# Shaping a minibinder against YceD

A loop leucine is the most distinctive residue of this site on YceD, a 23S rRNA accumulation protein from Acidithiobacillaceae. It belongs to a hydrophobic patch flanked by glutamates, and a helical minibinder of 69 residues lies across both. All structures and binding effects described here are computed, and none is measured.

Target sequence: MIAAHVSTLLISRVSEAGDQLLGEPDFARWARLLQAVQRLDLVTVDLRLQRRGRVLLVDGELRLQGLLRCERCLGDMPCDIRQDVRVGVADTEGALAAIDAERELVMAADGKLAVQDWLEEEALLALPLLPRCMEWSSGICPVSGIEVPSLGANQ

Starting binder: NEEEVAELEELINSHPGLSREERRILEQILEVMKEMVEVGEGNAQERRELRMEIRELKRQYIRAKLARQ

Folding the sequences together gives this model.
């Protein structure tokens, strides 16, 4: 088990038997994500790591909880987002494609993965493009009183 | 899915606070989402490629949005 708050991960140091990246990343330092949300309460990850030569295959879930600004009413709305993560960590696209051509590349120059930068990027990509209180289901906006979509788990 | 496409299209057309660059990127995302609906679930590889394109466009959108703040 590798703690999610590590700053770097060498692909070569992950066992070929598999490992796990688990827990809370160092999200208090994620300046881009903190700028993008109204409040960030929790980020957790549960990621399986499978090393194939110089490539690290990653599968699992990122969870994000906090407040987003509704683009319609401009009020704060709770969010609880669960994002599937499926990527390949490698130093070239060719190295990844030789193992699994269907995965998205996460660059790890010289086999060294900048974990916090990568996880912050995954969290940013998990955010809705235009957050709205009426997003995809019924409910009443807790700020404006306008009908609000469900703000539970990411849909 | 078709509901997500319709909702995004409405938001893009009616959102008063989008910069020209943000609008352009969102319109590109909308076009890829429409293509993904047309492809359907029967072509998993093509849908994967379209999802990867959306993720790259989302990166561009995030950069544009944060650069304005």

That leucine is the target's L129, and the binder meets it from helices 2 and 3. Every replacement is made in the binder. Each mutant is compared with the baseline, the best design up to that point.

## E10D

What happens when a glutamate in helix 1 is shortened to aspartate?

Result: E10D is level with the baseline by the score and is not kept. E10 only grazes the target's R132, and D10 has no steady contact, so there is probably little to lose. The binder's K65 also gives up its salt bridge to target E71.

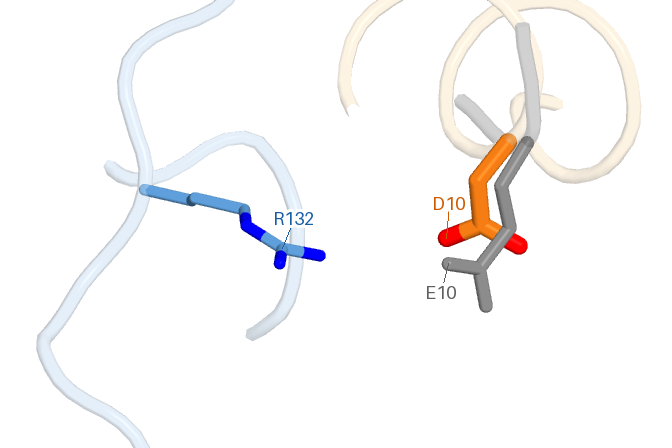
E10D near target R132, with the old side chain gray, the new one orange and target residues blue. Dashes in these pictures mark polar contacts in a single prediction; the text goes by what most predictions agree on, which may be fewer bonds.

## L26F

How does an aromatic ring fare at position 26 in helix 2?

Result: L26F is expected to hurt and is dropped. Both side chains rest against the target's L129 and L130, so the contacts do not explain the loss. A flat ring may fit these leucines less well than a branched aliphatic group.

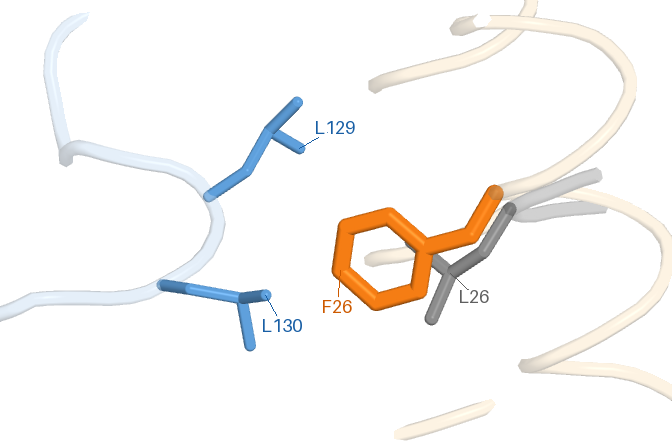
L26F beside target L129 and L130.

## K58W

What does tryptophan do in place of a lysine in helix 3?

Result: K58W is far inferior by the score and is discarded. K58 lies against the target's L125 and L129 and hydrogen-bonds to the L125 backbone. W58 touches both leucines but loses the bond, and its rigid rings may crowd a space that a flexible lysine can thread through.

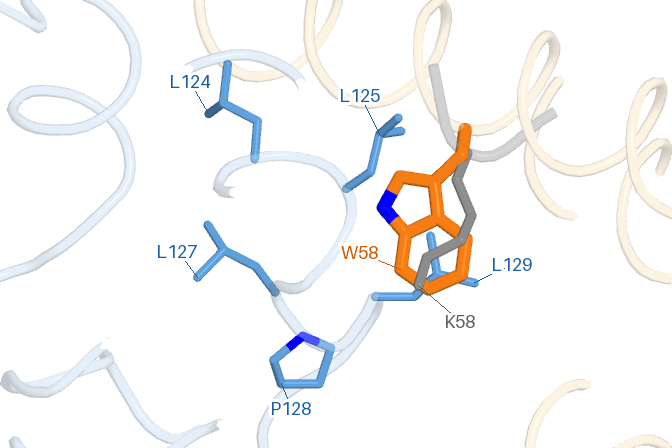
K58W with target L124, L125, L127, P128 and L129.

## E27L and K58A

What follows from alanine at 58, together with leucine at 27 in helix 2?

Result: The pair is expected to make little difference, so the baseline stands. Position 27 has no steady target contact in either form. A58 loses the backbone hydrogen bond and only brushes the target's L125 and L129, while the K65 salt bridge to target E71 disappears. This suggests that the lost bond alone does not account for the tryptophan result.

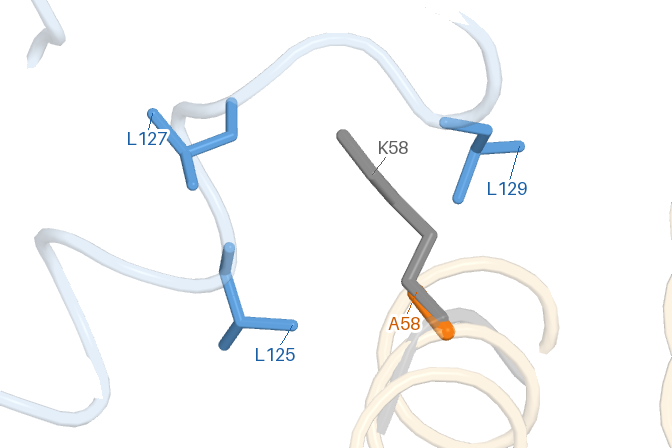
K58A with target L125, L127 and L129.

## R55Y

How does tyrosine compare with the arginine at 55 in helix 3?

Result: By the score, R55Y is inferior, and arginine stays. R55 forms salt bridges with the target's E104 and E122, whereas Y55 merely leans on E104. A stiff, uncharged ring seems a poor match for this acidic patch.

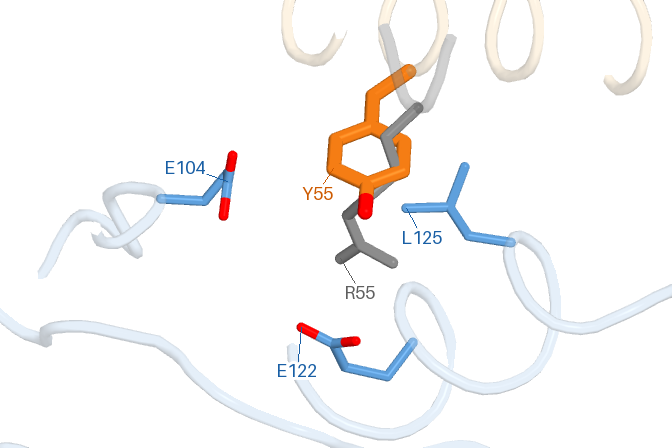
R55Y with target E104, E122 and L125.

## H15T

What comes of threonine in the loop after helix 1?

Result: H15T is expected to help and becomes the baseline. H15 sits against the target's E71 and hydrogen-bonds to it, while T15 makes only light contact with E71 and L130. The binder's Q69 also stops packing against target Q35. The contacts do not explain the gain, though a smaller residue may suit the loop.

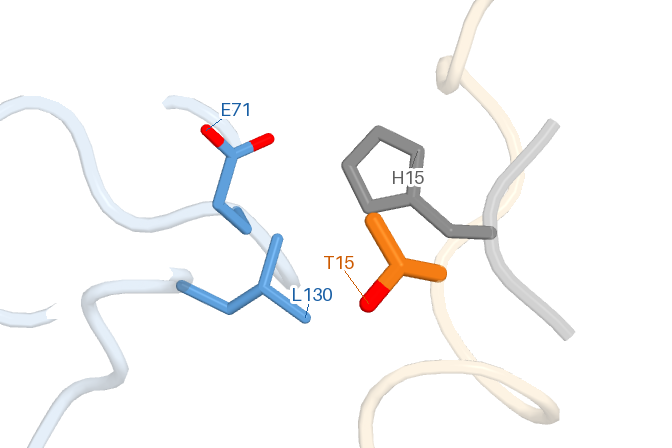
H15T near target E71 and L130.

## L66Q

What if the leucine near the end of helix 3 becomes glutamine?

Result: L66Q is inferior by the score and is set aside. L66 nestles against R32, Q35 and A36 in a target helix, and its backbone hydrogen-bonds to Q35. Q66 trades all this for a hydrogen bond to the R32 backbone. Although the binder's M52 gains contact with target E104, the lost nonpolar packing probably matters more.

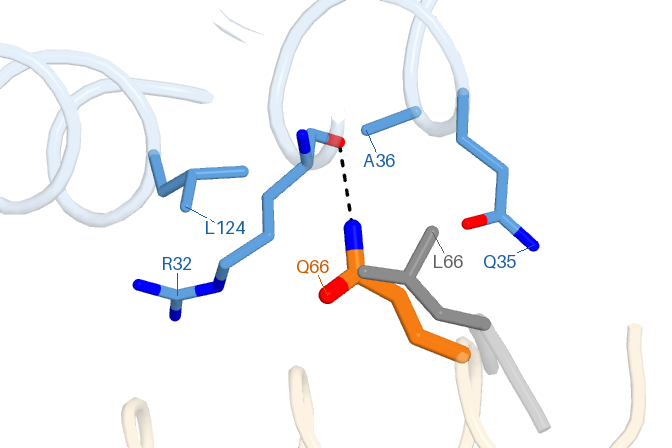
L66Q with target R32, Q35, A36 and L124.

## R48V and R55L

What happens when two arginines in helix 3 become aliphatic?

Result: This mutant ties with the baseline by the score and is not adopted. V48 still touches the target's E102 but loses a salt bridge to E93 and hydrogen bonds to the A101 and R103 backbone. L55 rests on target E104 without arginine's salt bridges.

Elsewhere, the binder's M52 and Q69 gain packing and K58 loses it. The salt bridges appear dispensable in this combination, so the tyrosine penalty at 55 may involve shape as well as charge.

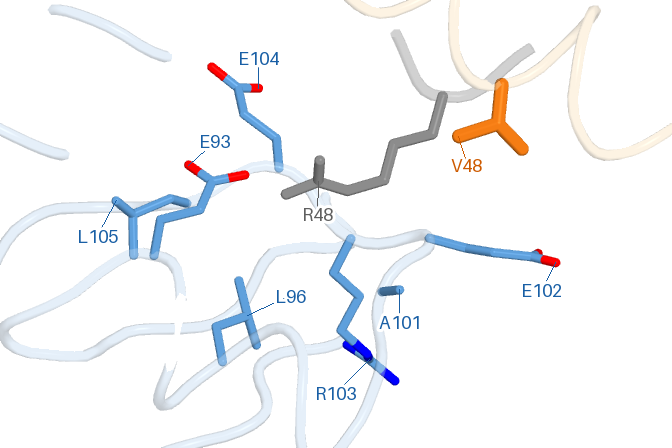
R48V with target E93, L96 and A101 through L105.

## I29V and R48K

What is the effect of conservative replacements in helices 2 and 3?

Result: No real change is expected, and neither is kept. V29, one carbon smaller than isoleucine, loosens its contact with the target's L129. K48 preserves the salt bridge to target E93 and the hydrogen bond to the R103 backbone, but packs against A101 instead of bonding to it. The binder's M52 gains contact with target E104. Much of the original chemistry survives, which may explain the tie.

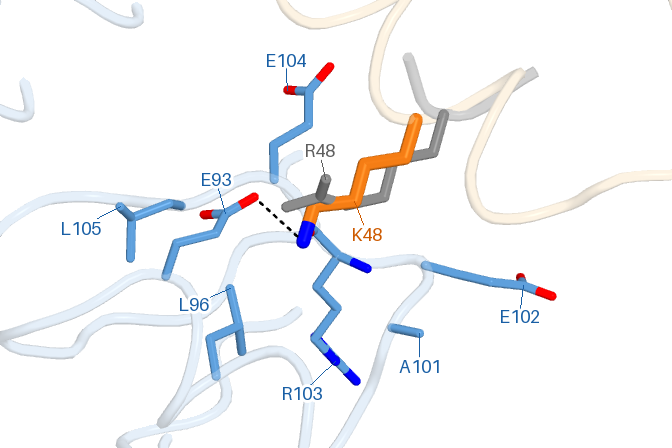
R48K with target E93, L96 and A101 through L105.

## K65I and L66S

How do isoleucine and serine fare side by side late in helix 3?

Result: Together they are expected to hurt, and the baseline holds. K65 only skims the target's E71 and L129 in this baseline, and I65 has no steady contact. S66 just reaches target Q35, giving up leucine's broad packing, while the binder's K58 regains its backbone hydrogen bond to target L125. The loss echoes L66Q, but the two replacements cannot be separated here.

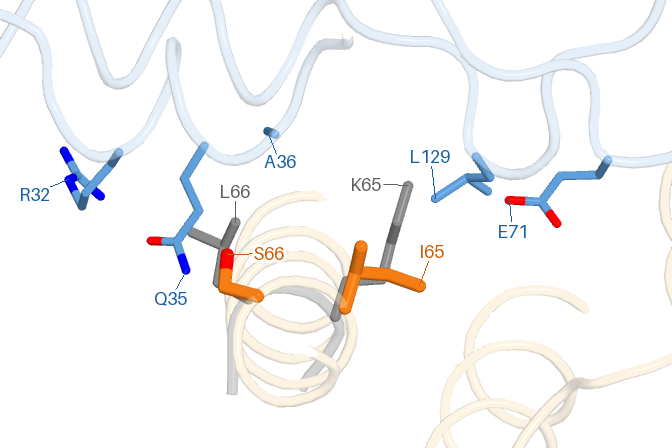
K65I and L66S with target R32, Q35, A36, E71 and L129.

## Y61R

What does arginine do in place of the tyrosine in helix 3?

Result: The score rates Y61R inferior, so tyrosine remains. Y61 both hydrogen-bonds to the backbone of the target's L129 and lies against that residue. R61 keeps only the bond, and a salt bridge from the binder's E10 to target R132 also goes. The ring's packing is probably part of this position's value.

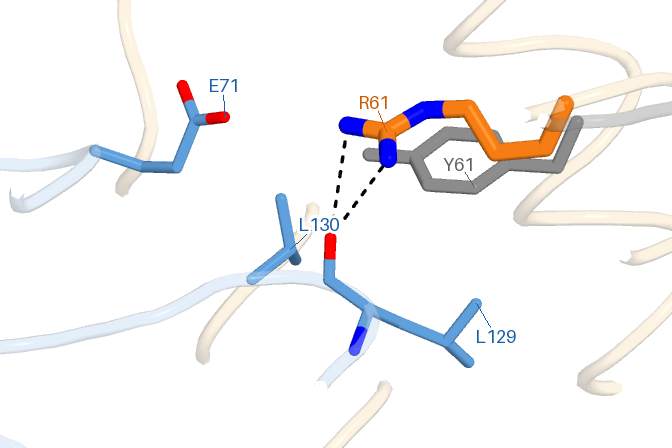
Y61R with target E71, L129 and L130.

## I62F

How does phenylalanine compare with isoleucine at 62 in helix 3?

Result: I62F is expected to be neutral and is not carried forward. I62 contacts the target's L124 and L125. F62 keeps L124 and reaches L127 and L129, while the binder's R55 picks up L125. One set of hydrophobic contacts seems to substitute for another.

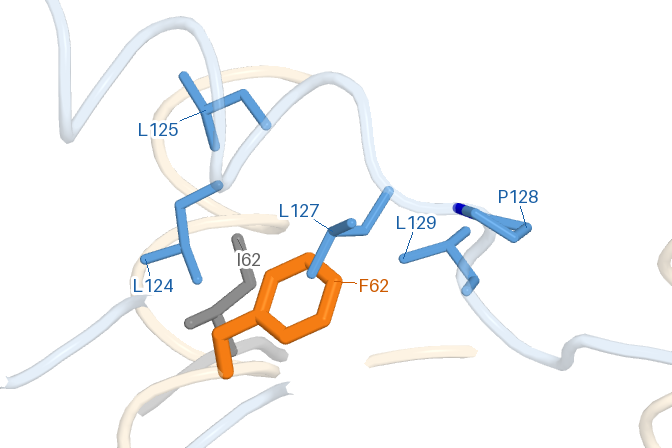
I62F with target L124, L125, L127, P128 and L129.

## R48Q and K58A

What follows when glutamine at 48 accompanies alanine at 58?

Result: The mutant is superior by the score, and both replacements join H15T in the baseline. Q48 gives up arginine's bonds to the target's E93, A101 and R103, but stays against E102 and hydrogen-bonds to its backbone. A58 retreats to light contact with target L125 and L129. The binder's M52 and Q69 gain packing on target E104 and Q35, respectively.

Shorter side chains may let helix 3 settle more comfortably. Neither replacement is tested alone, so the credit belongs to the pair.

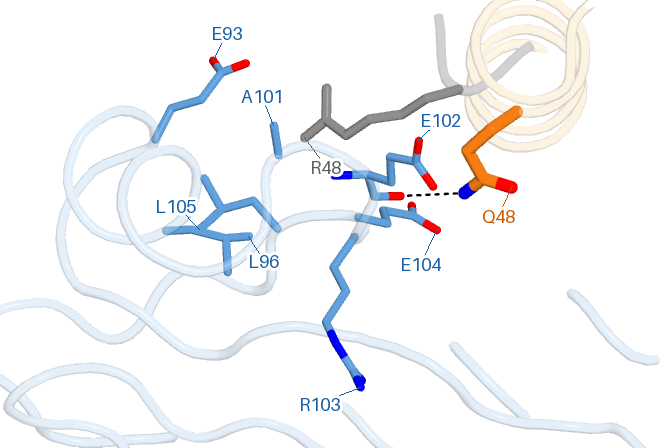
R48Q with target E93, L96 and A101 through L105.

## A58V

What happens when the new alanine grows to valine?

Result: A58V is expected to hurt, and alanine stays. V58 makes fuller contact with the target's L125 and L129, and the binder's L8 also reaches L129, yet more contact brings no benefit. Valine branches close to the backbone, which suits helices poorly and may crowd this spot. Tryptophan's bulk may cause similar crowding, which slim lysine and small alanine would avoid.

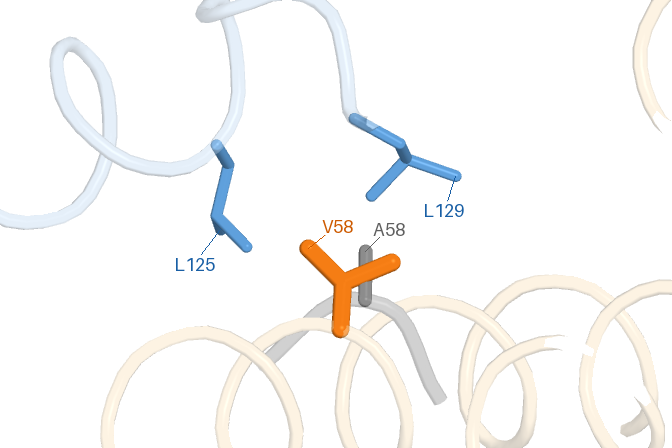
A58V beside target L125 and L129.

## M52E and R55E

What do two glutamates on neighboring turns of helix 3 do?

Result: They are expected to hurt greatly and are discarded. M52 rests on the target's E104, and R55 forms salt bridges with E104 and E122. In the mutant, E52 sits near target E93 and E104, and E55 also presses on E104. The binder's T15 loses its packing on target E71 as well. Repulsion between like charges is the likely cause, though each replacement's share is unknown.

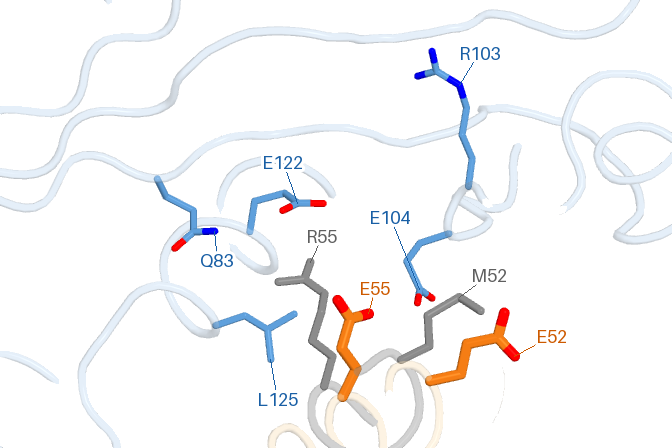
M52E and R55E with target Q83, R103, E104, E122 and L125.

## L26H

How does histidine fare at position 26?

Result: L26H is inferior by the score and is not kept. H26 still contacts the target's L129 and L130, but the binder's I29 loses its hold on L129. A polar ring probably suits this greasy surface poorly, and the phenylalanine result suggests that ring shape is also a drawback.

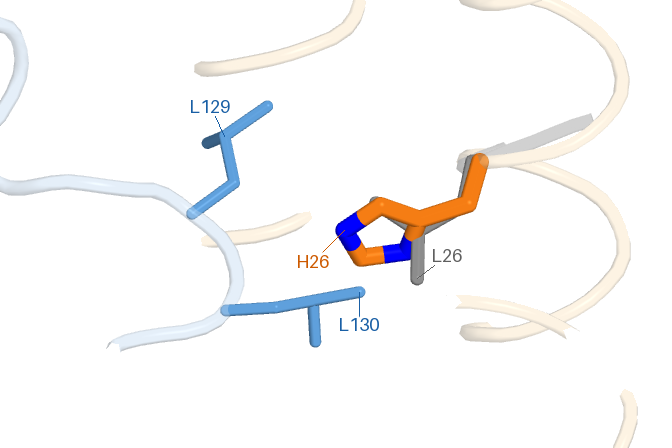
L26H beside target L129 and L130.

## Q45K

What does a positive charge early in helix 3 change?

Result: The score puts Q45K on a par with the baseline, which is retained. Q45 grazes the target's E102, and K45 lies more fully against it without forming a salt bridge. Opposite charges apparently gain little from proximity alone at this edge.

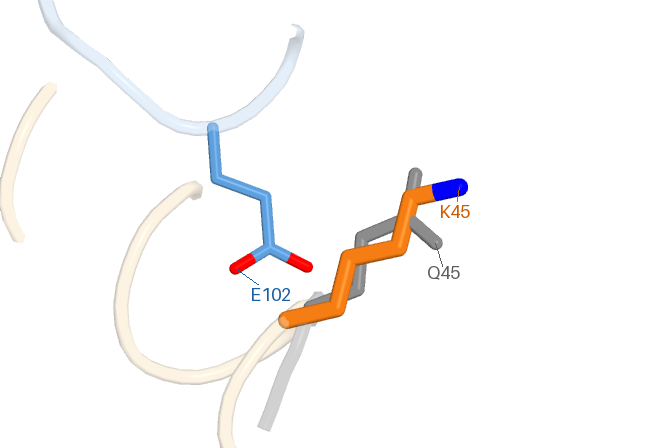
Q45K near target E102.

## L8M and E10Q

What comes of methionine and glutamine together in helix 1?

Result: The pair is expected neither to help nor to hurt, and is left out. Position 8 shifts its faint contact from the target's L130 to L129. E10 has no steady partner here, and Q10 only brushes A153 and Q155 in the target's tail. The binder's S14 gains a hydrogen bond to target R132, while Q69 loses packing on Q35. Both replaced positions appear peripheral.

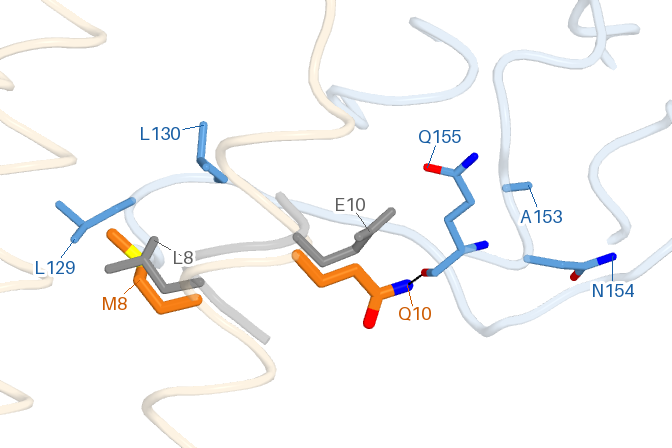
L8M and E10Q with target L129, L130, A153, N154 and Q155.

## The resulting design

The best design carries H15T, R48Q and K58A. It is superior to the start by the score, and its interface is predicted with confidence.

Final binder: NEEEVAELEELINSTPGLSREERRILEQILEVMKEMVEVGEGNAQERQELRMEIRELARQYIRAKLARQ

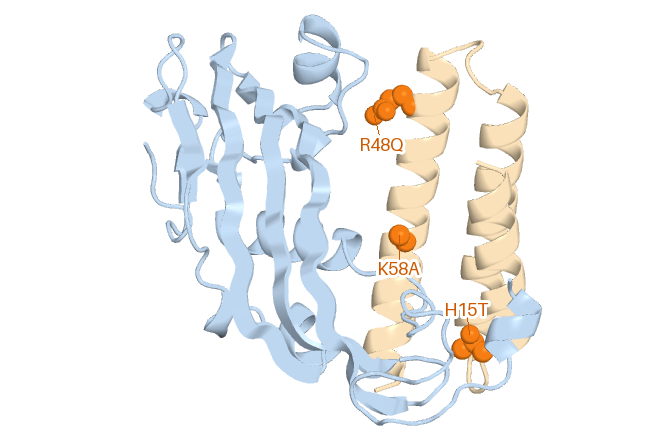
The whole final complex, with the target pale blue, the binder pale orange and the side chains that differ from the start as orange spheres.

## What YceD wants from a binder

The predictions favor well-fitted hydrophobic cover for the target's L124, L125, L129 and L130, supplied by the binder's L11, L26, I29, Y61 and I62. Position 26 does better with leucine than with either ring tried, while 62 accepts phenylalanine. Tyrosine at 61 offers both packing and a backbone hydrogen bond. Leucine is also favored at 66, against the target's R32, Q35 and A36.

Facing the target's E104, E121 and E122, the modelled interface uses M52, R55 and R59. Arginine suits 55, although leucine is tolerated there alongside R48V, and R59 is never varied. At the edges, the predictions favor threonine at 15 and the combination of glutamine at 48 with alanine at 58.

They disfavor valine or tryptophan at 58, tyrosine at 55, arginine at 61, polar residues at 66 and, strongly, paired glutamates at 52 and 55.